Q: The target is mammalian T cell receptor beta variable 27, with this sequence: MGPQLLGYVVLCLLGAGPLEAQVTQNPRYLITVTGKKLTVTCSQNMNHEYMSWYRQDPGLGLRQIYYSMNVEVTDKGDVPEGYKVSRKEKRNFPLILESPSPNQTSLYFCASSL

The starting binder is a nanobody, numbered sequentially along its chain: QVQLVESGGGLVQAGGSLRLSCGASGTIFSIFEVGWYRQASGKQRELVASIFSSGFTLYADSVKGRFTISRDNAKNTVYLQMNSLKPEDTAVYYCKAPVSDEKKSASYWGQGTQVTVSS

Computed backbone of the complex, before any changes:
Amino acid sequence: MGPQLLGYVVLCLLGAGPLEAQVTQNPRYLITVTGKKLTVTCSQNMNHEYMSWYRQDPGLGLRQIYYSMNVEVTDKGDVPEGYKVSRKEKRNFPLILESPSPNQTSLYFCASSL
Amino acid sequence: QVQLVESGGGLVQAGGSLRLSCGASGTIFSIFEVGWYRQASGKQRELVASIFSSGFTLYADSVKGRFTISRDNAKNTVYLQMNSLKPEDTAVYYCKAPVSDEKKSASYWGQGTQVTVSS
């Protein structure tokens, strides 16, 4: 049997609204190998306290992964398994996949709010 | 103590409309996001729509264009307008809010309101 199947994470932004939608995700698209640690950044310059990560999947709908109500405060969402986050700075809320698996192939997005 | 209460559920024929309400009561320091979830019999609970304090909204693909979430901050009430209902929208609908309470984060859930869509 050949190499393991490639797993990938596809991310989409963002709270929409002219000034409230200035959340930047990087990378916007990513294809990676299964098992290779992956960090996806989310940044906002709106001085928002609340940040949240979601995934959306055909047949499974929209699911929250993690959220953060303030710096150094993070809480589990609906499907936190296989993910980590940190909120060391107010503007940044990275999503970390320590060992990506094919079932983490998804559309991801980050949002922020006051 | 925060309490969320859903209302507006009922029986409706396919193609019809319903409007759900989620009212919040009790001592509330901050409400950052209110989400509507639904759980069909035998299935996992799924997020349908969210509205943030800024007014920004998110929708699951399955309801986009049919459902509209809105909020009246003065009344601490969030609405879910459900149009063009389909039998697969049949579920118990819950609202959820992450709220700061006594310097800890907590999520509060309502008790749910049944929506049944007949063909």

A: All structures here are computed, not measured, as is every verdict on whether a change strengthens, weakens or maintains binding.

Q: The first replacement is F56M in CDR2, where the binder's Phe56 lies against the target's Leu14, Gly15 and Ala16. How does it compare with the starting design, our reference?

A: It is predicted to be deleterious. The variant has no reliable bound structure, so its contacts are unknown. A flat ring may cover these target residues better than methionine's flexible chain. Phe56 stays.

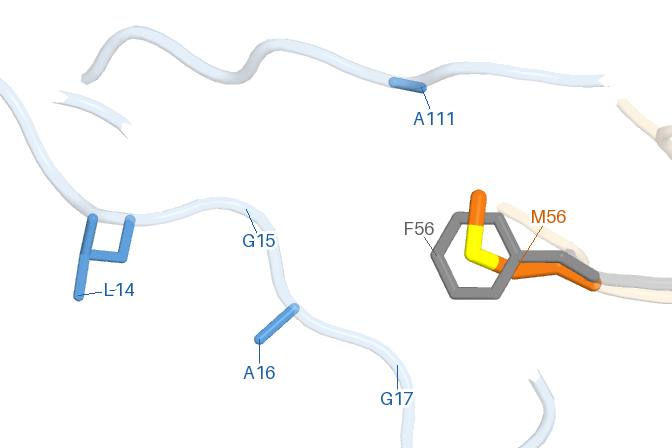
F56M near the target's Leu14, Gly15 and Ala16, with the old side chain gray, the new one orange and target residues blue. These views use one predicted model apiece and draw its polar contacts as dashes; only those that persist from model to model count as bonds in the text.

Q: Also in CDR2, the binder's Phe52 rests against the target's Tyr50, Tyr54, Ala111 and Ser113. What does F52Y do?

A: Predicted affinity falls, and the reference is unchanged. The binder cannot be placed with confidence. Tyrosine adds only a hydroxyl, which perhaps finds neither room nor a hydrogen-bond partner here.

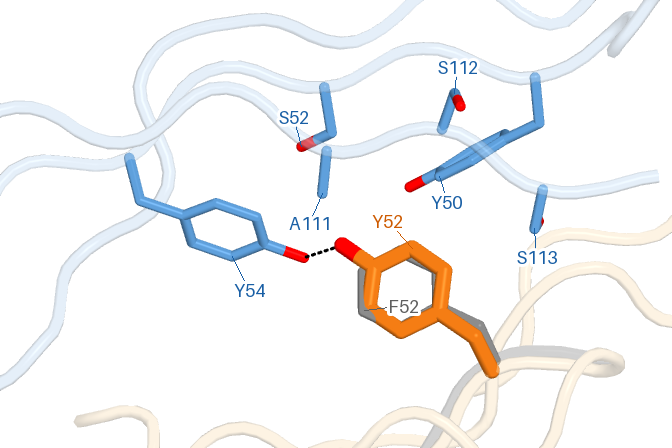
F52Y with the target's Tyr50, Tyr54, Ala111 and Ser113.

Q: Leu58, in the same loop, touches the target's Tyr54. How does L58W fare?

A: It is computed to be unfavorable, so Leu58 remains. No dependable binding geometry emerges. Tryptophan can stack with tyrosine, but its rigid double ring may be too bulky for this spot.

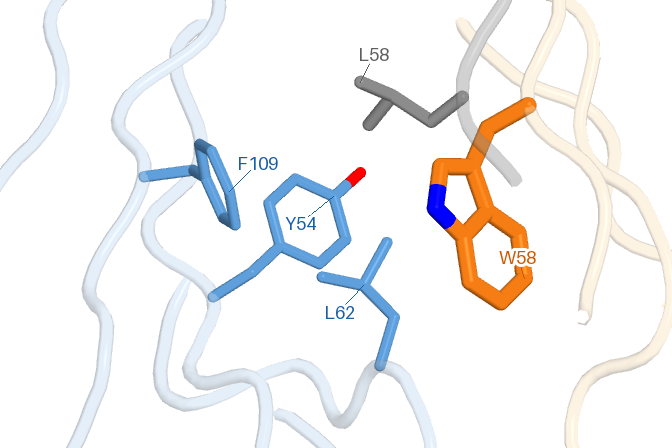
L58W beside the target's Tyr54, Leu62 and Phe109.

Q: In CDR1, the binder's Phe32 contacts the target's Glu49, Tyr50, Met69 and Leu114. What about F32L?

A: This replacement is predicted to be harmful and is dropped. The variant's placement is uncertain. Leucine is still hydrophobic, but it probably cannot span this patch as a broad aromatic ring does.

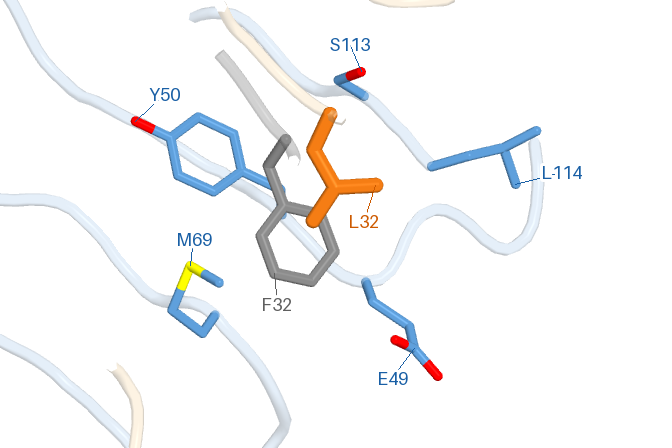
F32L among the target's Glu49, Tyr50, Met69 and Leu114.

Q: F52H puts a different ring where the binder's Phe52 meets the target's Tyr50, Tyr54, Ala111 and Ser113. What follows?

A: It is predicted to be damaging, and Phe52 stays. There is no trustworthy complex to inspect. Histidine is smaller and more polar, so burying it may cost favorable interactions with water without restoring phenylalanine's packing.

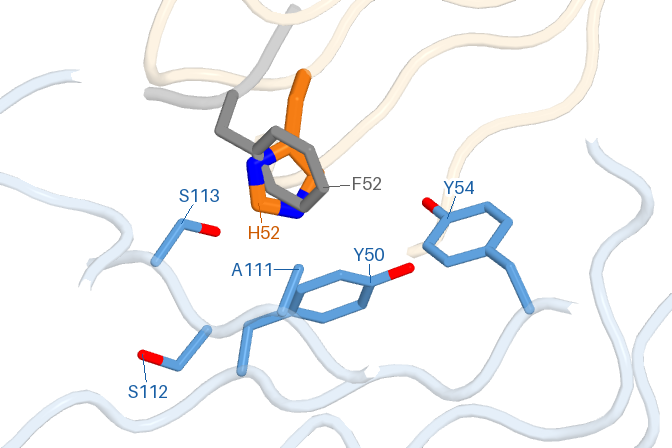
F52H with the target's Tyr50, Tyr54, Ala111 and Ser113.

Q: In CDR3, Pro98 sits against the target's Tyr50, Tyr67 and Met69. What is the result of P98F?

A: It is computed to be favorable, and this variant becomes the reference. Phe98 touches the same target residues, and its larger ring plausibly fits the tyrosines and methionine more fully.

The gain comes despite losses elsewhere. The binder's Tyr37 no longer packs against the target's Asp78, its Phe56 leaves Leu14, and its Ser107 loses a hydrogen bond to Tyr67.

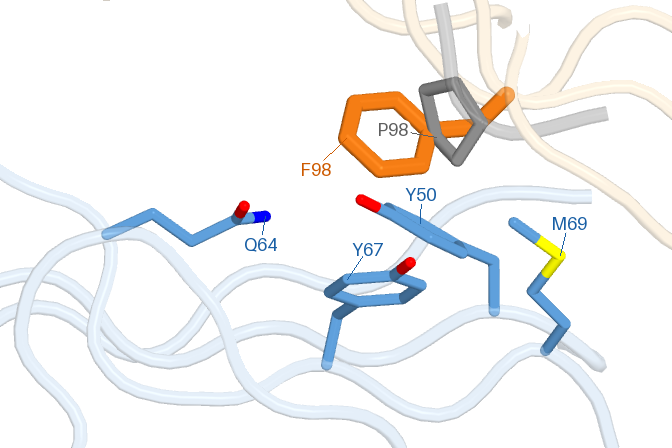
P98F near the target's Tyr50, Gln64, Tyr67 and Met69.

Q: With Phe98 in place, F52W enlarges the binder side chain that has been lying against the target's Tyr50, Tyr54, Ala111 and Ser113. How does it do?

A: Predicted affinity falls sharply, so the reference holds. No credible bound arrangement appears. Together with the tyrosine result, this suggests a site with little space beyond what phenylalanine fills.

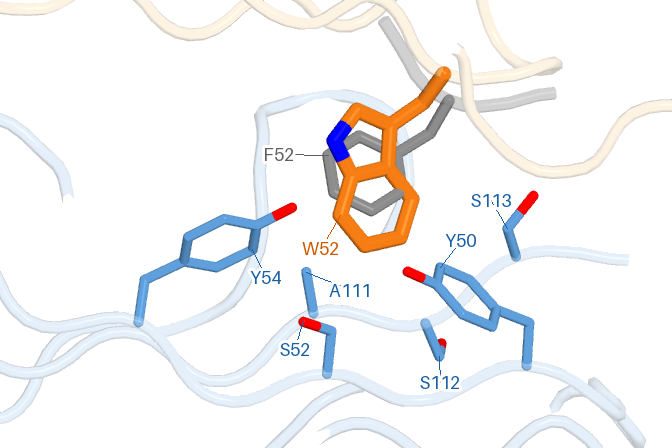
F52W with the target's Tyr50, Tyr54, Ala111 and Ser113.

Q: The binder's Phe98 contacts the target's Tyr50, Tyr67 and Met69. What happens with F98H?

A: The replacement is predicted to be deleterious, and Phe98 is retained. The model leaves the binder's position unresolved. Aromaticity alone seems insufficient, and the patch probably prefers a larger, less polar ring.

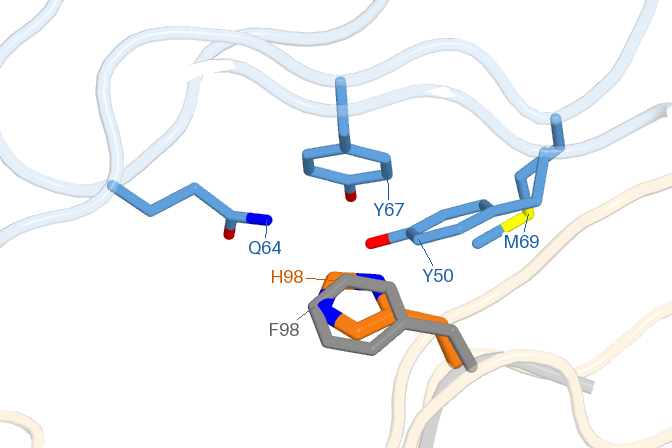
F98H near the target's Tyr50, Gln64, Tyr67 and Met69.

Q: Ser30 in CDR1 has no consistent contact with the target. What does S30R bring?

A: It is predicted to be beneficial and joins Phe98 in the reference. Arg30 forms a salt bridge with the target's Glu49 and leans against Leu114. Its length and positive charge likely let it reach an acidic partner that serine cannot.

Meanwhile, the binder's Asp61 now hydrogen-bonds to the target's Gln56 through backbone, in place of the earlier bond.

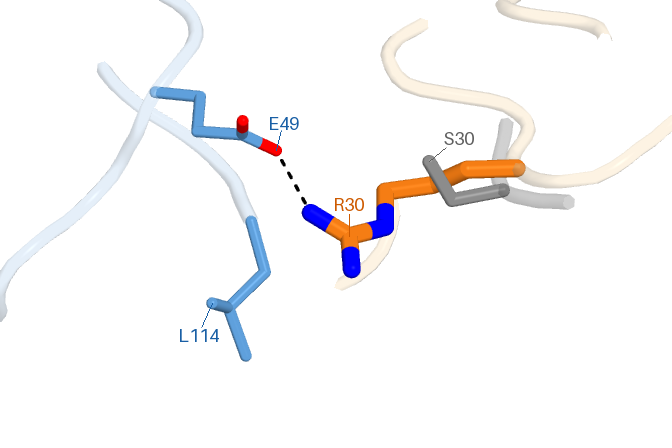
S30R beside the target's Glu49 and Leu114.

Q: The binder's Glu33, also in CDR1, hydrogen-bonds to the target's Tyr50 and Tyr54 and lies against Tyr50. How does E33Y turn out?

A: It is predicted to be severely damaging, so Glu33 stays. The variant has no convincing docked structure. A carboxylate is well suited to accepting hydrogen bonds from tyrosine hydroxyls, and a bulky, neutral ring probably cannot reproduce that arrangement.

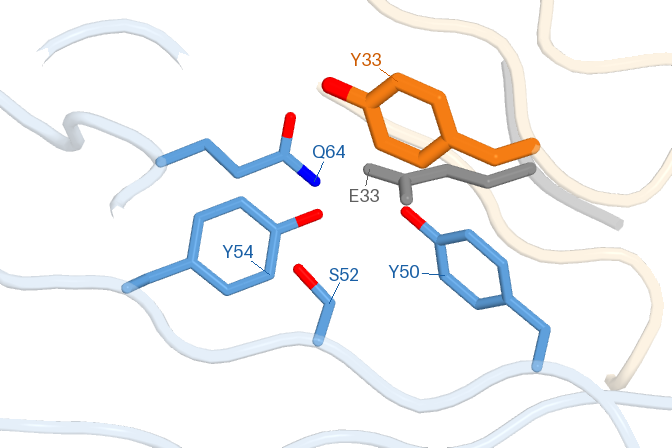
E33Y with the target's Tyr50, Ser52, Tyr54 and Gln64.

Q: In the current reference, the binder's Phe52 touches the target's Tyr54, Ala111 and Ser113. What about F52L?

A: It is computed to be unfavorable and is not kept. Leu52 still reaches the target's Ala111 and Ser113 and adds Ser112, but it loses Tyr54. That missing aromatic contact may explain the drop. Across the replacements tried, the site appears to favor phenylalanine's particular mix of size, flatness and low polarity.

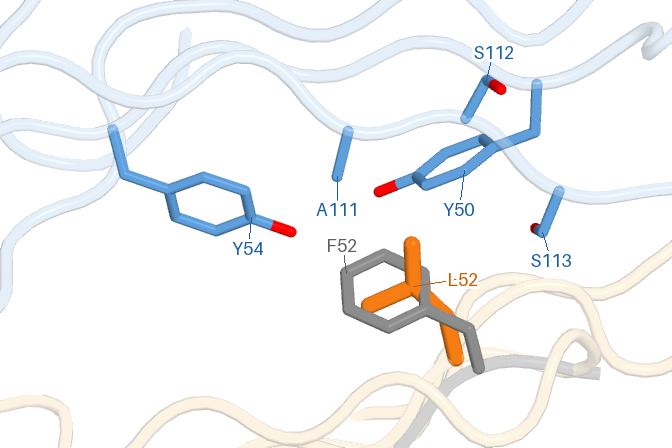
F52L with the target's Tyr54, Ala111, Ser112 and Ser113.

Q: Val99 in CDR3 only grazes the target's Met69. What is the effect of V99I?

A: It is predicted to be neutral, and the reference keeps Val99. Isoleucine makes equally faint contact with Met69, so its extra carbon apparently adds little to the interface.

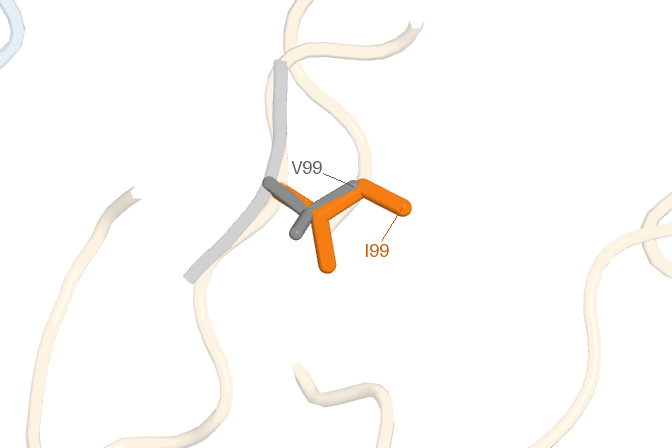
V99I, with no target residue close enough to be drawn.

Q: The binder's Phe32 now lies against the target's Tyr50, Met69 and Leu114, with a backbone hydrogen bond to Ser113. How does F32N compare?

A: Predicted affinity drops steeply, and Phe32 remains. No well-supported complex results. Asparagine gives up both size and hydrophobicity, whereas leucine keeps the latter. That may explain the heavier penalty, although the two are compared with different references.

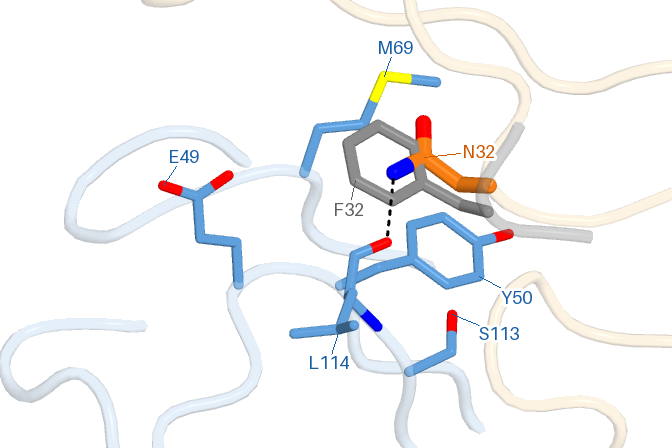
F32N among the target's Glu49, Tyr50, Met69 and Leu114.

Q: F98P restores the binder's original residue, now alongside Arg30. In this reference, Phe98 contacts the target's Tyr50, Gln64, Tyr67 and Met69. What is the outcome?

A: It is computed to be strongly unfavorable, so Phe98 stays. Proline still touches the target's Tyr50, Tyr67 and Met69 but not Gln64, and the binder's Asp61 returns to its earlier kind of hydrogen bond with Gln56.

Those modest shifts do not readily explain so large a loss. How fully the ring covers the patch probably matters, and proline's constraint on the loop backbone may contribute.

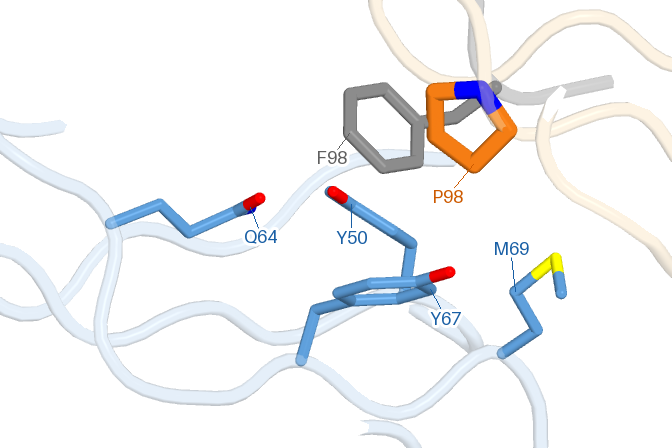
F98P near the target's Tyr50, Gln64, Tyr67 and Met69.

Q: Ser54 in the binder's CDR2 has only marginal contact with the target's Glu20 at this stage. What does S54T do?

A: Predicted affinity rises, and Thr54 enters the reference with Arg30 and Phe98. It settles against the target's Ser113, while the binder's Phe32 regains contact with Glu49. Threonine keeps the hydroxyl and adds a methyl group, which may fill a small gap or steady the loop.

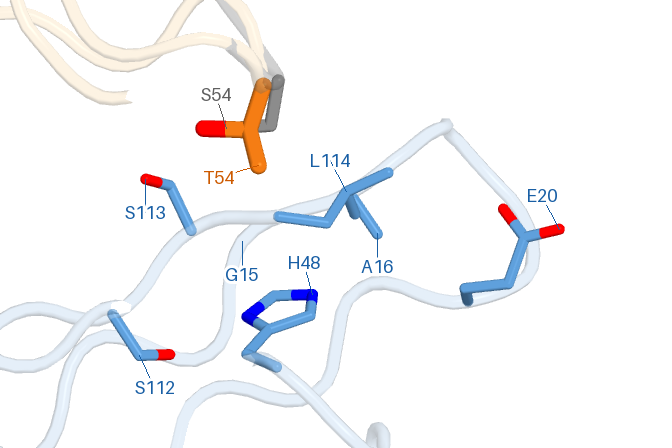
S54T near the target's Glu20, Ser112, Ser113 and Leu114.

Q: Ala106 in CDR3 just brushes the target's Met69. How does A106G fare?

A: It is predicted to be tolerated, with no clear gain, so Ala106 is kept. Glycine is similarly peripheral to Met69, suggesting that the methyl group contributes little.

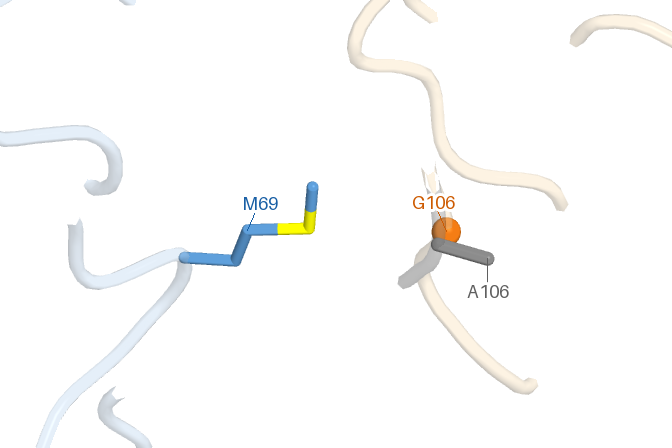
A106G near the target's Met69.

Q: V99I comes up again, now with Thr54 present. The binder's Val99 still scarcely reaches the target's Met69. What happens in this setting?

A: Predicted affinity is essentially unchanged, and Val99 stays. Ile99 also makes minimal contact with Met69, consistent with a position at the fringe of the interface.

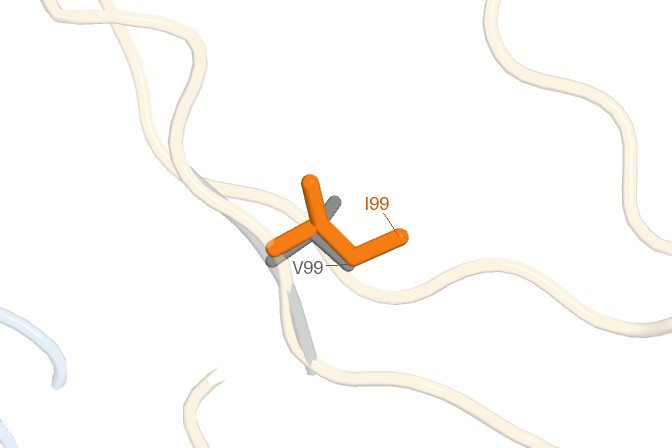
V99I in the Thr54 reference, with no target residue near enough to be drawn.

Q: Which design is best overall?

A: The one carrying S30R, S54T and P98F. It is predicted to bind far better than the starting design, though confidence in its modelled interface is only moderate. Its sequence is: QVQLVESGGGLVQAGGSLRLSCGASGTIFRIFEVGWYRQASGKQRELVASIFSTGFTLYADSVKGRFTISRDNAKNTVYLQMNSLKPEDTAVYYCKAFVSDEKKSASYWGQGTQVTVSS

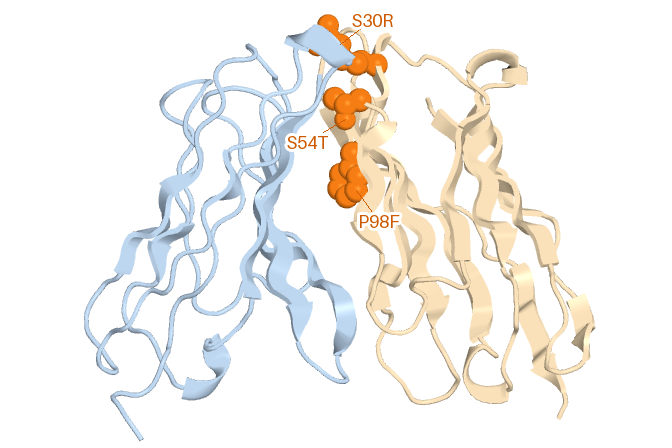
The final complex, with the target pale blue, the binder pale orange and the side chains that differ from the start as orange spheres.

Q: What does this target want from a binder?

A: The predictions favor an interface centered on the target's Tyr50, with phenylalanines at binder positions 32, 52 and 98. Besides Tyr50, Phe32 covers the target's Glu49, Met69 and Leu114, Phe52 meets Tyr54, Ala111 and Ser113, and Phe98 meets Tyr67.

They also favor well-placed polar groups on the binder. An acidic side chain at 33 hydrogen-bonds to the target's Tyr50 and Tyr54, a long basic one at 30 pairs with Glu49, and a small branched one at 54 rests on Ser113.

The binder's Leu47 and Leu58 add packing against the target's Tyr54, while its Tyr37, Ser53 and Asp61 hydrogen-bond to Asp78, the Leu114 backbone and Gln56, respectively. Of these supporting residues, only Leu58 is tested by replacement.

The predictions argue against smaller or more polar residues at the three central phenylalanines, larger rings at 52, tyrosine at 33 and tryptophan at 58. Methionine at 56 is also disfavored, although Phe56 has no steady contact in the final model. The small changes tried at 99 and 106 make little predicted difference.